The starting design was an antibody Fv, a heavy-chain and a light-chain variable domain, placed against an HMA domain-containing protein from Actinomycetes. Every structure and every binding effect described here was computed, not measured, and whether any of these designs truly binds is unknown. Residues are numbered sequentially along each chain as shown.

Target sequence: MAENIDRTTVLKVSGLTCSNCVRHVSEELEEVEGVKNVSVILNKGGVSDVMVVSDVHLDDQALADAVDEAGNYTLEAIERDE

Starting design: VH: QVQLQESGPGLVKPSETLSLTCTVSGGSISISVDPWGWIRQPPGKGLEWIGSIDDDGTTYYNPSLKSRVTISVDTSKNQFSLKMNSMTAADTAVYYCARGLAVIIFSPPGYLSVIFIYWGQGTLVTVSS VL: QSALTQPPSVSGAPGQRVAISCTGSSAIILDYSHVHWYQQLPRTAPKLLIYGYIVRHSGVPDRFSGSQSGTSASLVITGLQPEDEADYFCQSYDHDSKSNVFGTGTKVTVL

Structure prediction before any mutation:
């Protein structure tokens, strides 16, 4: 009965410096199967929080590949509310 | 660590204009991509967002206050300011300045969703004849 | 009127769990608007606790956590401490009014 349970996966990403970087990361993550939306809390010069909402578990490698495709960024950690 | 300090008059007469300044130290307004904001709290009540300004000078205002609010930045003094016209007793509150982080949603642009991470100590402004 | 409703007060003994709800319309919570939480100790400015539903701000103890379900979000404090006695506010973004909106506030009392 609880079929519409969203979960948030937080990607800790360094190297994001501007809105264009955020757009590229967001676009690649939106292409990962199961992703409903992406938002970014930009911390220029540090570790930004990339919030990925889905209704399924997102594979670590799929998330890492999406960040890598977006540009020269470093995925520091994946934090889950599971 | 970034610190913020509000300054301005504690007493304003009805119908007059409130002018507040926030002085920022431990960081620079001119090199930040983050928004800066004004929030108020009537005594014993909740918080109300007044408005925000980002580093390129774009302003965002609470629609209920927009007609009488102006927020500006003076980068040479590392300060940002609030002007609020036509003050009434209902505007009596503690006024806070704050530095925020922008939440960037991958959707049509035109929003400034803000998380307020550093707050000034607040300054009480009383509107009384 | 404010679209984010919180209970006016909650209480618990030291070591207990308390939960604070924040309820809004789908335009505020379900429309990809994140919920943030602030603590306000008596006569001080608010301090950020939780942002983006679940992320603890730097220095915030892990006994503070956040969650969301439907048009409601919750702040949970486990292992309640005397220093947690404060007012707590949620915040989100209302896409209809293009406004940052705070909740009505909840006073936590430690018995």
């Amino acid at each position: 009965m609880a079929e519409n349970i969203d979960r948030t996966t937080v990607l800790k990403v360094s190297g994001l410096t501007c809105s264009n970087c955020v757009r590229h990361v967001s676009e690649e993550l939106e292409e990962v199967e199961g992703v409903k939306n992406v938002s970014v809390i930009l911390n220029k010069g540090g570790v930004s929080d990339v919030m990925v909402v889905s209704d399924v578990h997102l594979d670590d490698q799929a998330l890492a590949d999406a960040v890598d495709e977006a540009g020269n960024y470093t995925l520091e950690a994946i934090e889950r509310d599971e | 660590q970034v610190q913020l300090q509000e300054s301005g008059p504690g007493l304003v007469k009805p119908s007059e204009t409130l002018s507040l300044t926030c002085t920022v130290s431990g960081g620079s307004i001119s090199i930040s991509v983050d928004p800066w904001g004004w929030i108020r709290q009537p005594p014993g009540k909740g918080l109300e967002w007044i408005g925000s300004i980002d580093d390129d000078g774009t302003t965002y205002y609470n629609p209920s206050l927009k007609s009488r609010v102006t927020i500006s930045v003076d980068t040479s003094k590392n300060q940002f300011s609030l002007k609020m016209n036509s003050m009434t007793a209902a505007d009596t509150a503690v006024y806070y300045c704050a530095r925020g982080l922008a939440v960037i949603i991958f959707s049509p642009p035109g929003y400034l969703s803000v998380i307020f991470i550093y707050w000034g100590q607040g300054t009480l402004v009383t509107v009384s004849s | 009127q404010s679209a984010l409703t919180q209970p006016p007060s909650v209480s618990g003994a030291p070591g207990q769990r308390v939960a604070i709800s924040c309820t809004g319309s789908s335009a505020i919570i379900l429309d990809y608007s994140h919920v943030h939480w602030y603590q306000q100790l008596p006569r001080t400015a608010p301090k950020l606790l939780i942002y983006g539903y679940i992320v603890r701000h730097s220095g915030v103890p892990d006994r503070f956590s956040g969650s969301q379900s439907g048009t409601s979000a919750s702040l949970v404090i486990t292992g309640l401490q005397p220093e947690d006695e404060a007012d707590y506010f949620c915040q989100s973004y209302d896409h209809d009014s293009k406004s940052n909106v705070f909740g009505t506030g909840t006073k936590v009392t430690v018995l």

In the modelled complex, the antibody reached both a helix and the strands of the target. The heavy-chain contributed mainly its third CDR loop. Leu101 and Ile115 packed against the target's Ile41, Ile104 sat on Val22 and paired backbone to backbone with Val40, and Phe106 lay against Arg23, Ser26, Glu27 and Glu30. From the light-chain, Tyr32 rested on Asn37, while His34 hydrogen-bonded to Ser39 and packed on Met51. Light-chain Tyr51 covered Ile41 and Asp49 and hydrogen-bonded to the latter. Ile54 packed on Thr8, Val10 and Asp81, and its neighbor Val55 on Val10 and Met51.

The first mutant changed light-chain glycine 52 to lysine, and its predicted affinity for the target was far lower than that of the starting design, which remained the best design so far. Gly52, in the second CDR loop, had only grazed the target's Met51. The model found no reliable placement for the lysine. A likely reason is that a long, charged side chain was poorly suited to a spot beside a nonpolar methionine.

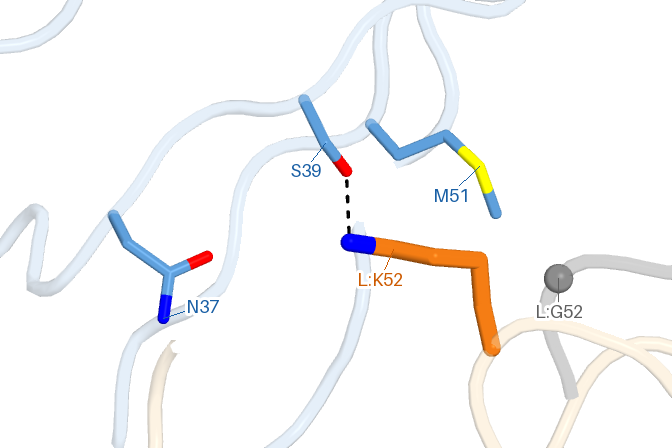
Light-chain glycine 52 to lysine, with the old side chain in gray, the new one in orange and the target's Asn37, Ser39 and Met51 in blue. The close-ups each come from a single predicted structure, whose polar contacts are dashed; the text follows the consensus of the predictions, so the two can differ.

The next mutant took the same light-chain residue from glycine 52 to aspartate. Against the best design so far, it lost on predicted affinity, and the starting design was kept. The aspartate, like the lysine, had no reliable modelled placement near Met51. Since side chains of opposite charge both fared badly here, the burden was probably charge itself rather than its sign.

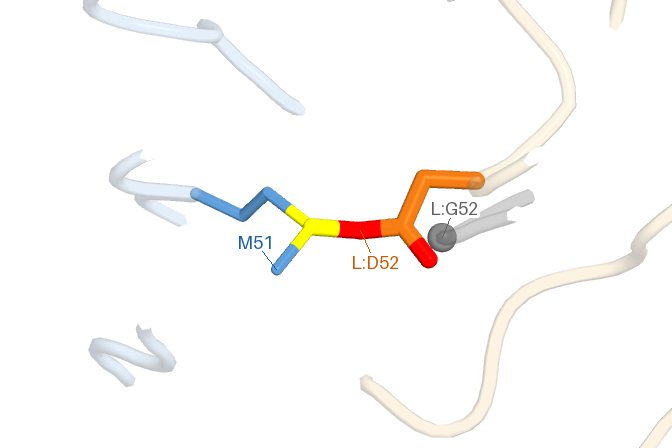
Light-chain glycine 52 to aspartate, drawn beside the target's Met51.

A double mutant then combined heavy-chain aspartate 34 to histidine with light-chain histidine 34 to glycine. It was predicted to be a binder equivalent to the best design so far, which stayed in place. Heavy-chain position 34, in the first CDR loop, exchanged a slight touch on Leu42 for one on Asn43. Light-chain Gly34 gave up the histidine's hydrogen bond to Ser39 and its packing on Met51, and Val55 also left Met51. Elsewhere, heavy-chain Asp55 formed a salt bridge with the target's Lys44, which may have offset those losses. The pairing hides what either mutation did alone.

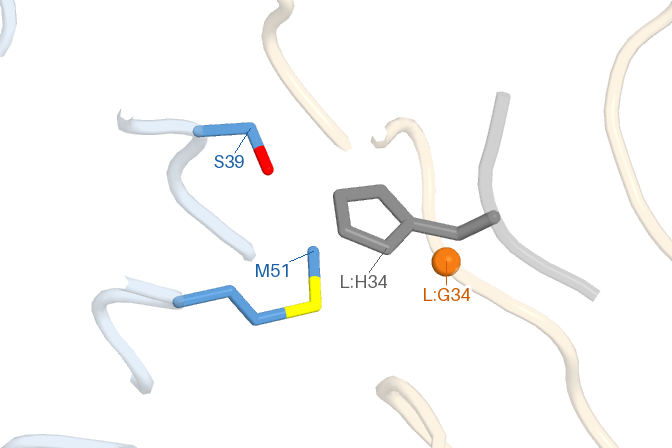
Light-chain histidine 34 to glycine, from the double mutant, with the target's Ser39 and Met51.

Heavy-chain leucine 101 to tryptophan followed, and its predicted effect on binding was neutral, so the best design so far did not change. In the third CDR loop, Leu101 had packed on Ile41. The tryptophan held that contact and extended to Asn43, while the backbone of nearby Ala102 paired with that of Leu42. Both side chains are nonpolar and could cover Ile41, but the contacts do not explain why the wider reach brought no predicted gain.

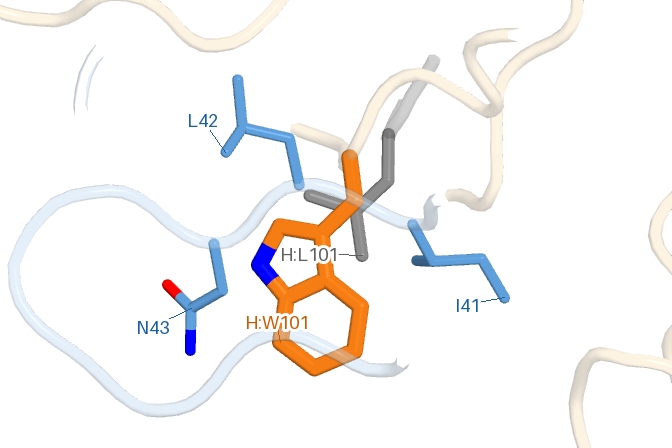
Heavy-chain leucine 101 to tryptophan, with the target's Ile41, Leu42 and Asn43.

In the same loop, the mutation of heavy-chain phenylalanine 106 to arginine was predicted to leave the stability of the complex about where it was, and the best design so far was retained. Phe106 had packed on the helix residues around Ser26 and Glu30. Arg106 still lay against Ser26, Glu27 and Glu30 and added a salt bridge to Glu30, but it gave up the packing on Arg23. Attraction to a glutamate probably made up for the lost aromatic surface.

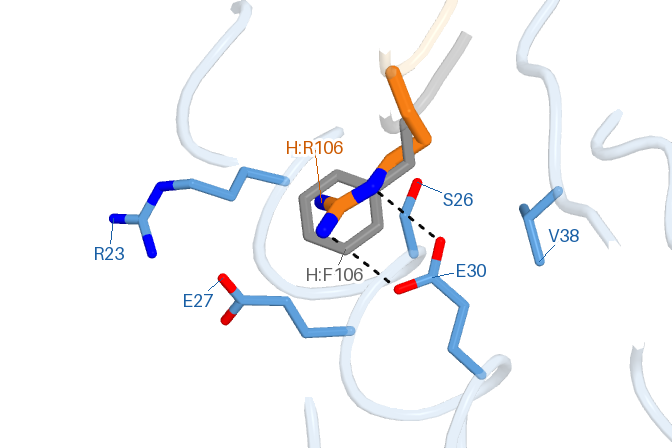
Heavy-chain phenylalanine 106 to arginine, with the target's Arg23, Ser26, Glu27, Glu30 and Val38.

With light-chain tyrosine 32 changed to tryptophan, the predicted affinity was similar to that of the best design so far, which was not replaced. Tyr32, in the first CDR loop, had packed on the target's Asn37, and Trp32 made no lasting contact with the target. That the prediction hardly moved suggests the tyrosine's contact had contributed little.

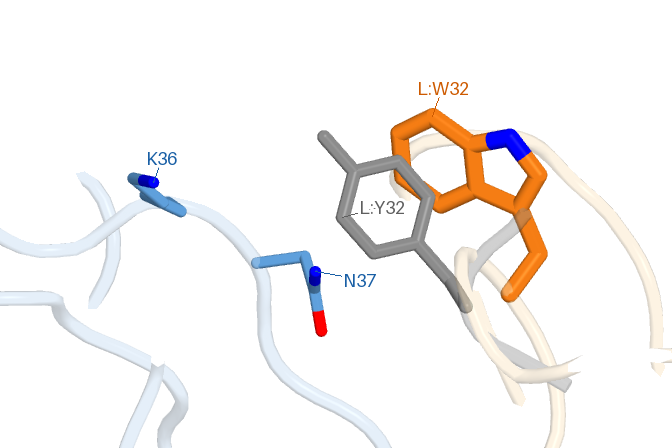
Light-chain tyrosine 32 to tryptophan, with the target's Lys36 and Asn37.

The heavy-chain mutation isoleucine 105 to threonine was tried next, and against the best design so far the mutant won on predicted affinity. It became the new best. Ile105, in the third CDR loop, had only brushed Val38 and Ser39, whereas Thr105 packed on Ser39. A smaller side chain with a hydroxyl probably suited the polar serine better than a purely nonpolar one did.

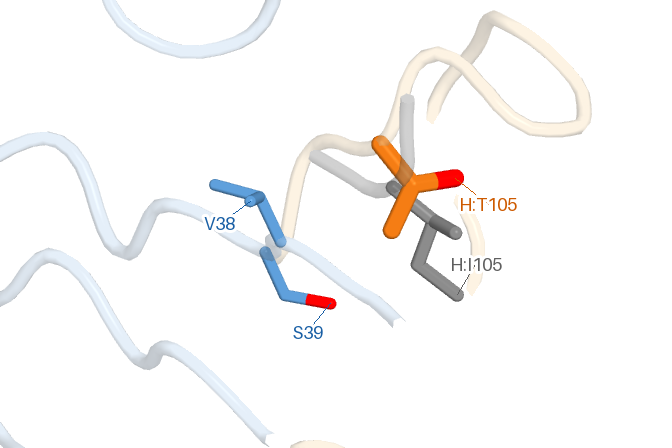
Heavy-chain isoleucine 105 to threonine, with the target's Val38 and Ser39.

On that background, heavy-chain isoleucine 31 to asparagine was predicted to give a binder equivalent to the best design so far, which was kept. Ile31, in the first CDR loop, had no lasting contact with the target, and Asn31 came only loosely near Lys44. A residue so far out of the interface had little to lose or gain.

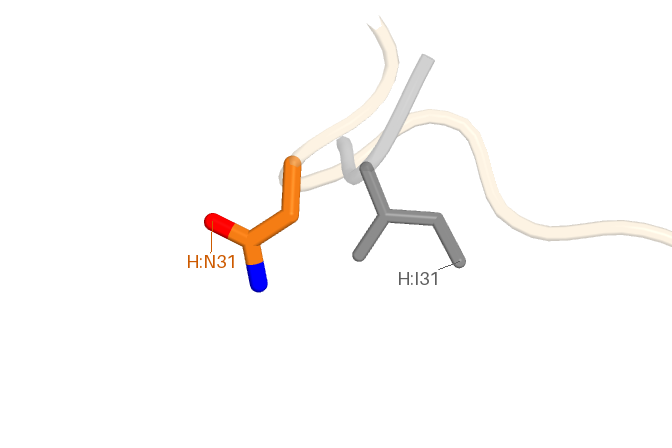
Heavy-chain isoleucine 31 to asparagine, at a position with no target residue close enough to be drawn.

Two light-chain mutations, tyrosine 51 to asparagine and tyrosine 53 to leucine, were then made together. Their predicted effect on binding was unfavorable, and the pair was dropped. Asn51 kept the hydrogen bond to Asp49 and the packing on Ile41, but not the tyrosine's packing on Asp49. Leu53 abandoned Thr8, where Tyr53 had both packed and hydrogen-bonded, and turned to Ile41, Asp49 and Met51. Ile54 also lost Thr8 and Val10. Leucine cannot hydrogen-bond through its side chain, which may be part of the cost, though the two mutations cannot be separated.

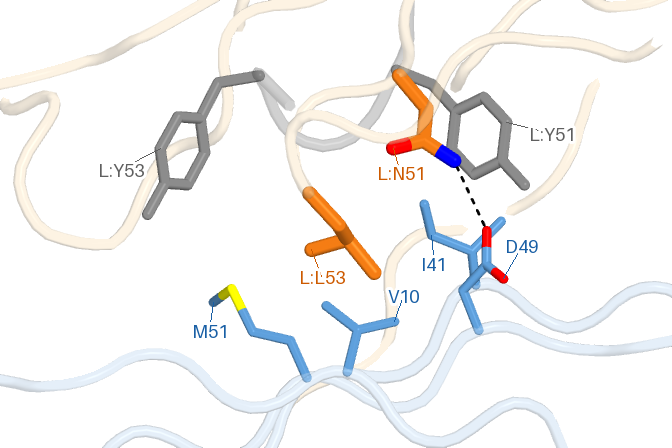
Light-chain tyrosine 51 to asparagine and tyrosine 53 to leucine, with the old binder laid onto the new pose and the target's Val10, Ile41, Asp49 and Met51 shown.

Light-chain valine 55 to tyrosine was predicted to destabilize the complex, and the best design so far stood. Val55, in the second CDR loop, had packed on Val10 and Met51, while Tyr55 held only Val10. Its neighbors lost ground too: Tyr51 left Asp49, Tyr53 stopped packing on Thr8 and Ile54 came away from Val10. A hydrogen bond from His34 to Ser39 did not compensate. The larger side chain probably crowded a place that suited a compact one.

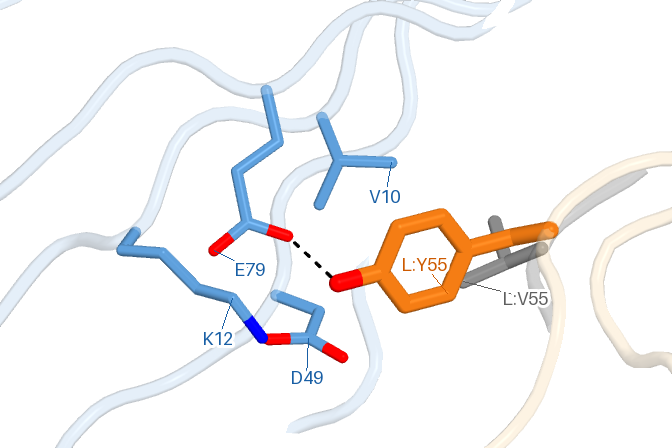
Light-chain valine 55 to tyrosine, with the old binder laid onto the new pose and the target's Val10, Lys12, Asp49 and Glu79 shown.

For heavy-chain isoleucine 104 to leucine, the predicted affinity was similar to that of the best design so far, which was not replaced. The backbone pairing with Val40 survived, and Leu104 also packed on Val22. Isoleucine and leucine are alike in size and polarity, which fits the small effect.

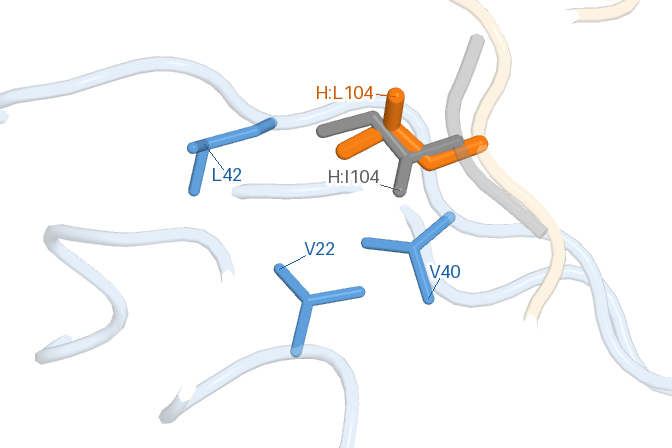
Heavy-chain isoleucine 104 to leucine, with the target's Val22, Val40 and Leu42.

Another light-chain pair joined glycine 52 to methionine with tyrosine 53 to asparagine. Against the best design so far, this double mutant won on predicted affinity and was carried forward. Where Gly52 had barely met Met51, the methionine packed on Val40, Ile41, Asp49 and Met51. Asn53 kept the tyrosine's hydrogen bond to Thr8 and its packing there. The pose shifted, and Ile54 now also reached Glu79 and Arg80. The new nonpolar surface at position 52 is a plausible source of the gain, but the mutations were not tested apart.

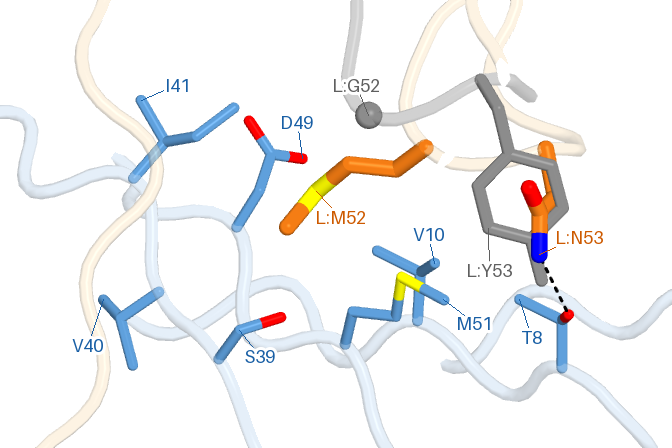
Light-chain glycine 52 to methionine and tyrosine 53 to asparagine, with the target's Thr8, Val10, Ser39, Val40, Ile41, Asp49 and Met51.

Light-chain isoleucine 54 to glutamine was predicted to yield a looser binder than the best design so far, and it was set aside. Ile54 had packed on Thr8, Val10, Glu79, Arg80 and Asp81, and Gln54 kept only Thr8. The pose shifted, and contacts by heavy-chain Val103 on Ile41 and light-chain Tyr51 on Asp49 disappeared. A polar amide was probably a poor substitute for nonpolar surface at this site.

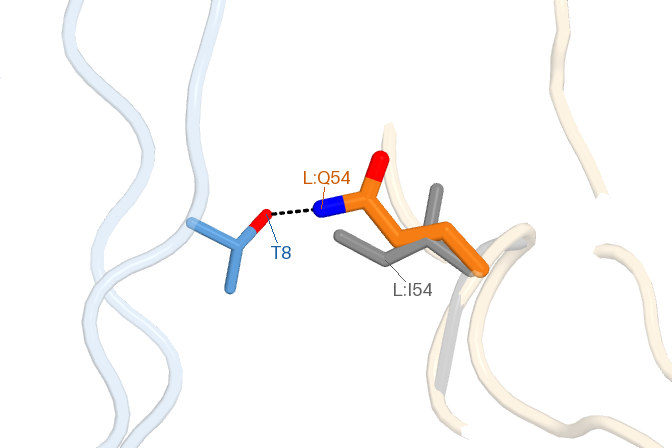
Light-chain isoleucine 54 to glutamine, with the old binder laid onto the new pose and the target's Thr8 shown.

Light-chain histidine 34 to glycine was then made without a partner, and its predicted effect on binding was favorable, making this mutant the new best. His34 had hydrogen-bonded to Ser39 and packed on Met51, and Gly34 scarcely met Met51. In exchange, Asp31 packed on Val53 and the backbone of Gly70 hydrogen-bonded to Asp6. Removing a bulky side chain may have let its neighbors settle closer, but the contacts explain the gain only in part.

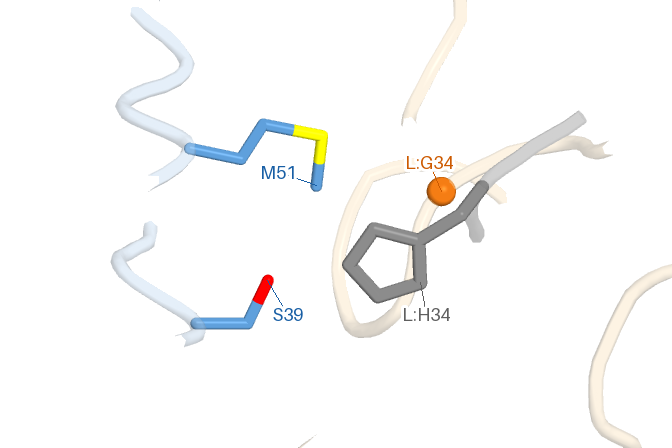
Light-chain histidine 34 to glycine as a single mutation, with the target's Ser39 and Met51.

Heavy-chain valine 103 to leucine was predicted to leave the complex essentially as stable as before, and the best design so far was kept. Val103 had packed on Ile41, and Leu103 did the same while also touching Ser39. Light-chain Ser69 lost its side-chain hydrogen bond to the backbone of Asp6. One nonpolar side chain had replaced another, in keeping with the small change.

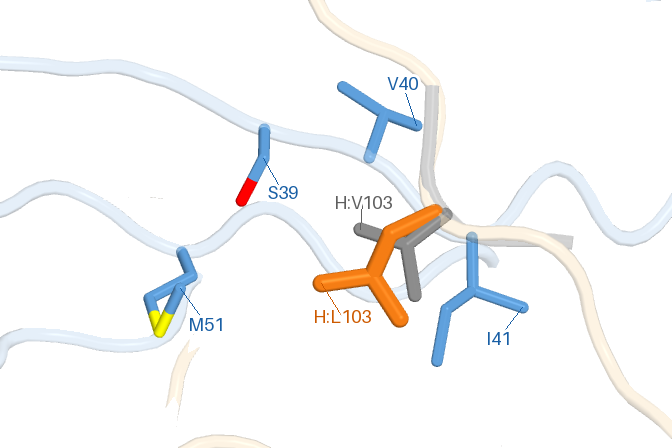
Heavy-chain valine 103 to leucine, with the target's Ser39, Val40, Ile41 and Met51.

Heavy-chain phenylalanine 106 to glutamate gave a predicted affinity similar to that of the best design so far, which remained in place. By now Phe106 packed on Val22 and Arg23, and Glu106 kept only Arg23. Light-chain Tyr32 gained hydrogen bonds to Asp6 and Lys36, while Asp31 left Val53. Opposite charges on Glu106 and Arg23 may have balanced the lost nonpolar contact.

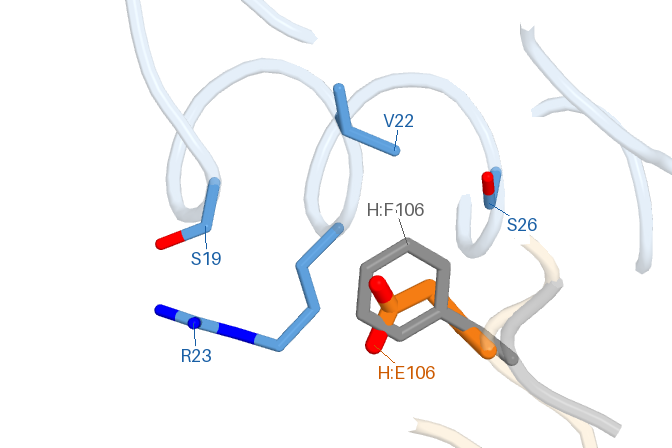
Heavy-chain phenylalanine 106 to glutamate, with the target's Ser19, Val22, Arg23 and Ser26.

The same heavy-chain mutation, phenylalanine 106 to glutamate, was next combined with light-chain aspartate 31 to proline. Against the best design so far, the double mutant lost on predicted affinity and was not adopted. Glu106 packed on Arg23 and Ser26, but Pro31 had no lasting contact, where Asp31 had packed on Val53 despite lying near the like-charged Asp6. Val103 also left Ile41, and Met52 left Val40 and Asp49. Because the glutamate alone had been neutral on this background, the loss points to the proline or to the combination.

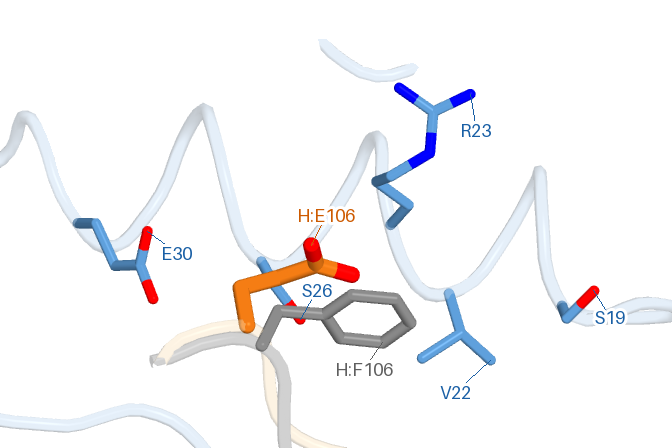
Heavy-chain phenylalanine 106 to glutamate, from the mutant also carrying the proline, with the target's Ser19, Val22, Arg23, Ser26 and Glu30.

Heavy-chain valine 103 to glycine was paired with light-chain tyrosine 51 to histidine, and the result was predicted to be a far looser binder than the best design so far, which was retained. Gly103 barely touched Val40 and Ile41, where the valine had packed on Ile41. His51 kept a hydrogen bond to Asp49 but lost the one to Lys12 and the tyrosine's packing on Ile41 and Asp49. Both mutations removed surface over Ile41, a probable cause of the loss, although their shares cannot be told apart.

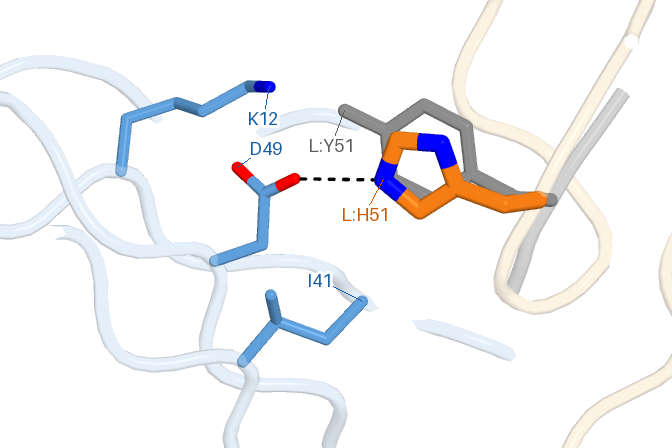
Light-chain tyrosine 51 to histidine, from the double mutant, with the target's Lys12, Ile41 and Asp49.

The overall best design therefore carried heavy-chain threonine 105 and light-chain glycine 34, methionine 52 and asparagine 53. It was predicted to bind far more tightly than the starting design.

Final design: VH: QVQLQESGPGLVKPSETLSLTCTVSGGSISISVDPWGWIRQPPGKGLEWIGSIDDDGTTYYNPSLKSRVTISVDTSKNQFSLKMNSMTAADTAVYYCARGLAVITFSPPGYLSVIFIYWGQGTLVTVSS VL: QSALTQPPSVSGAPGQRVAISCTGSSAIILDYSGVHWYQQLPRTAPKLLIYMNIVRHSGVPDRFSGSQSGTSASLVITGLQPEDEADYFCQSYDHDSKSNVFGTGTKVTVL

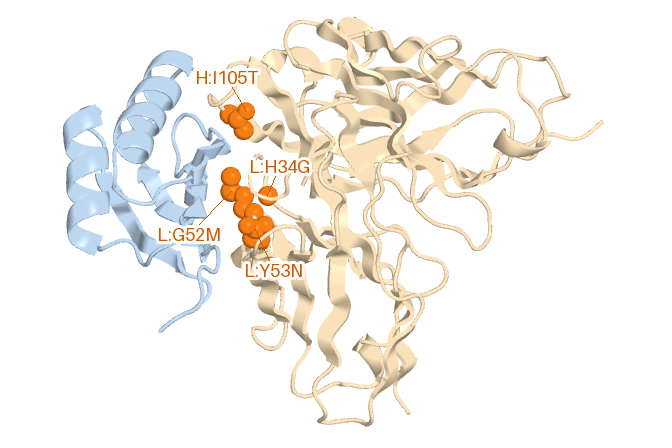
The whole final complex, with the target in pale blue, the binder in pale orange and the side chains that differ from the starting design as orange spheres.

What the predictions favored for this target was a nonpolar core around Ile41, framed by a few well-placed polar contacts. On the heavy-chain, positions 101, 103 and 104 suited nonpolar side chains, and exchanges among them were neutral. Position 105, facing Ser39, favored a small hydroxyl-bearing threonine over isoleucine. Position 106 was permissive, accepting phenylalanine, arginine or glutamate beside a helix that offers both charges.

On the light-chain, position 54 called for a nonpolar isoleucine and position 55 for a compact valine. Position 52 did poorly with either charge and appeared to favor methionine, though that mutation came with asparagine 53. Position 53 seemed to need a polar side chain that holds Thr8, and position 51 a tyrosine over Ile41 and Asp49, but both lessons rest on paired mutations. Glycine at position 34 helped when made alone, on the later background. Aspartate 31 is best left in place, since adding proline there to a neutral mutation went with a loss.

The predictions advise against charge at light-chain 52, a polar amide at 54, a bulky ring at 55, and, more tentatively, stripping side chains away from Ile41.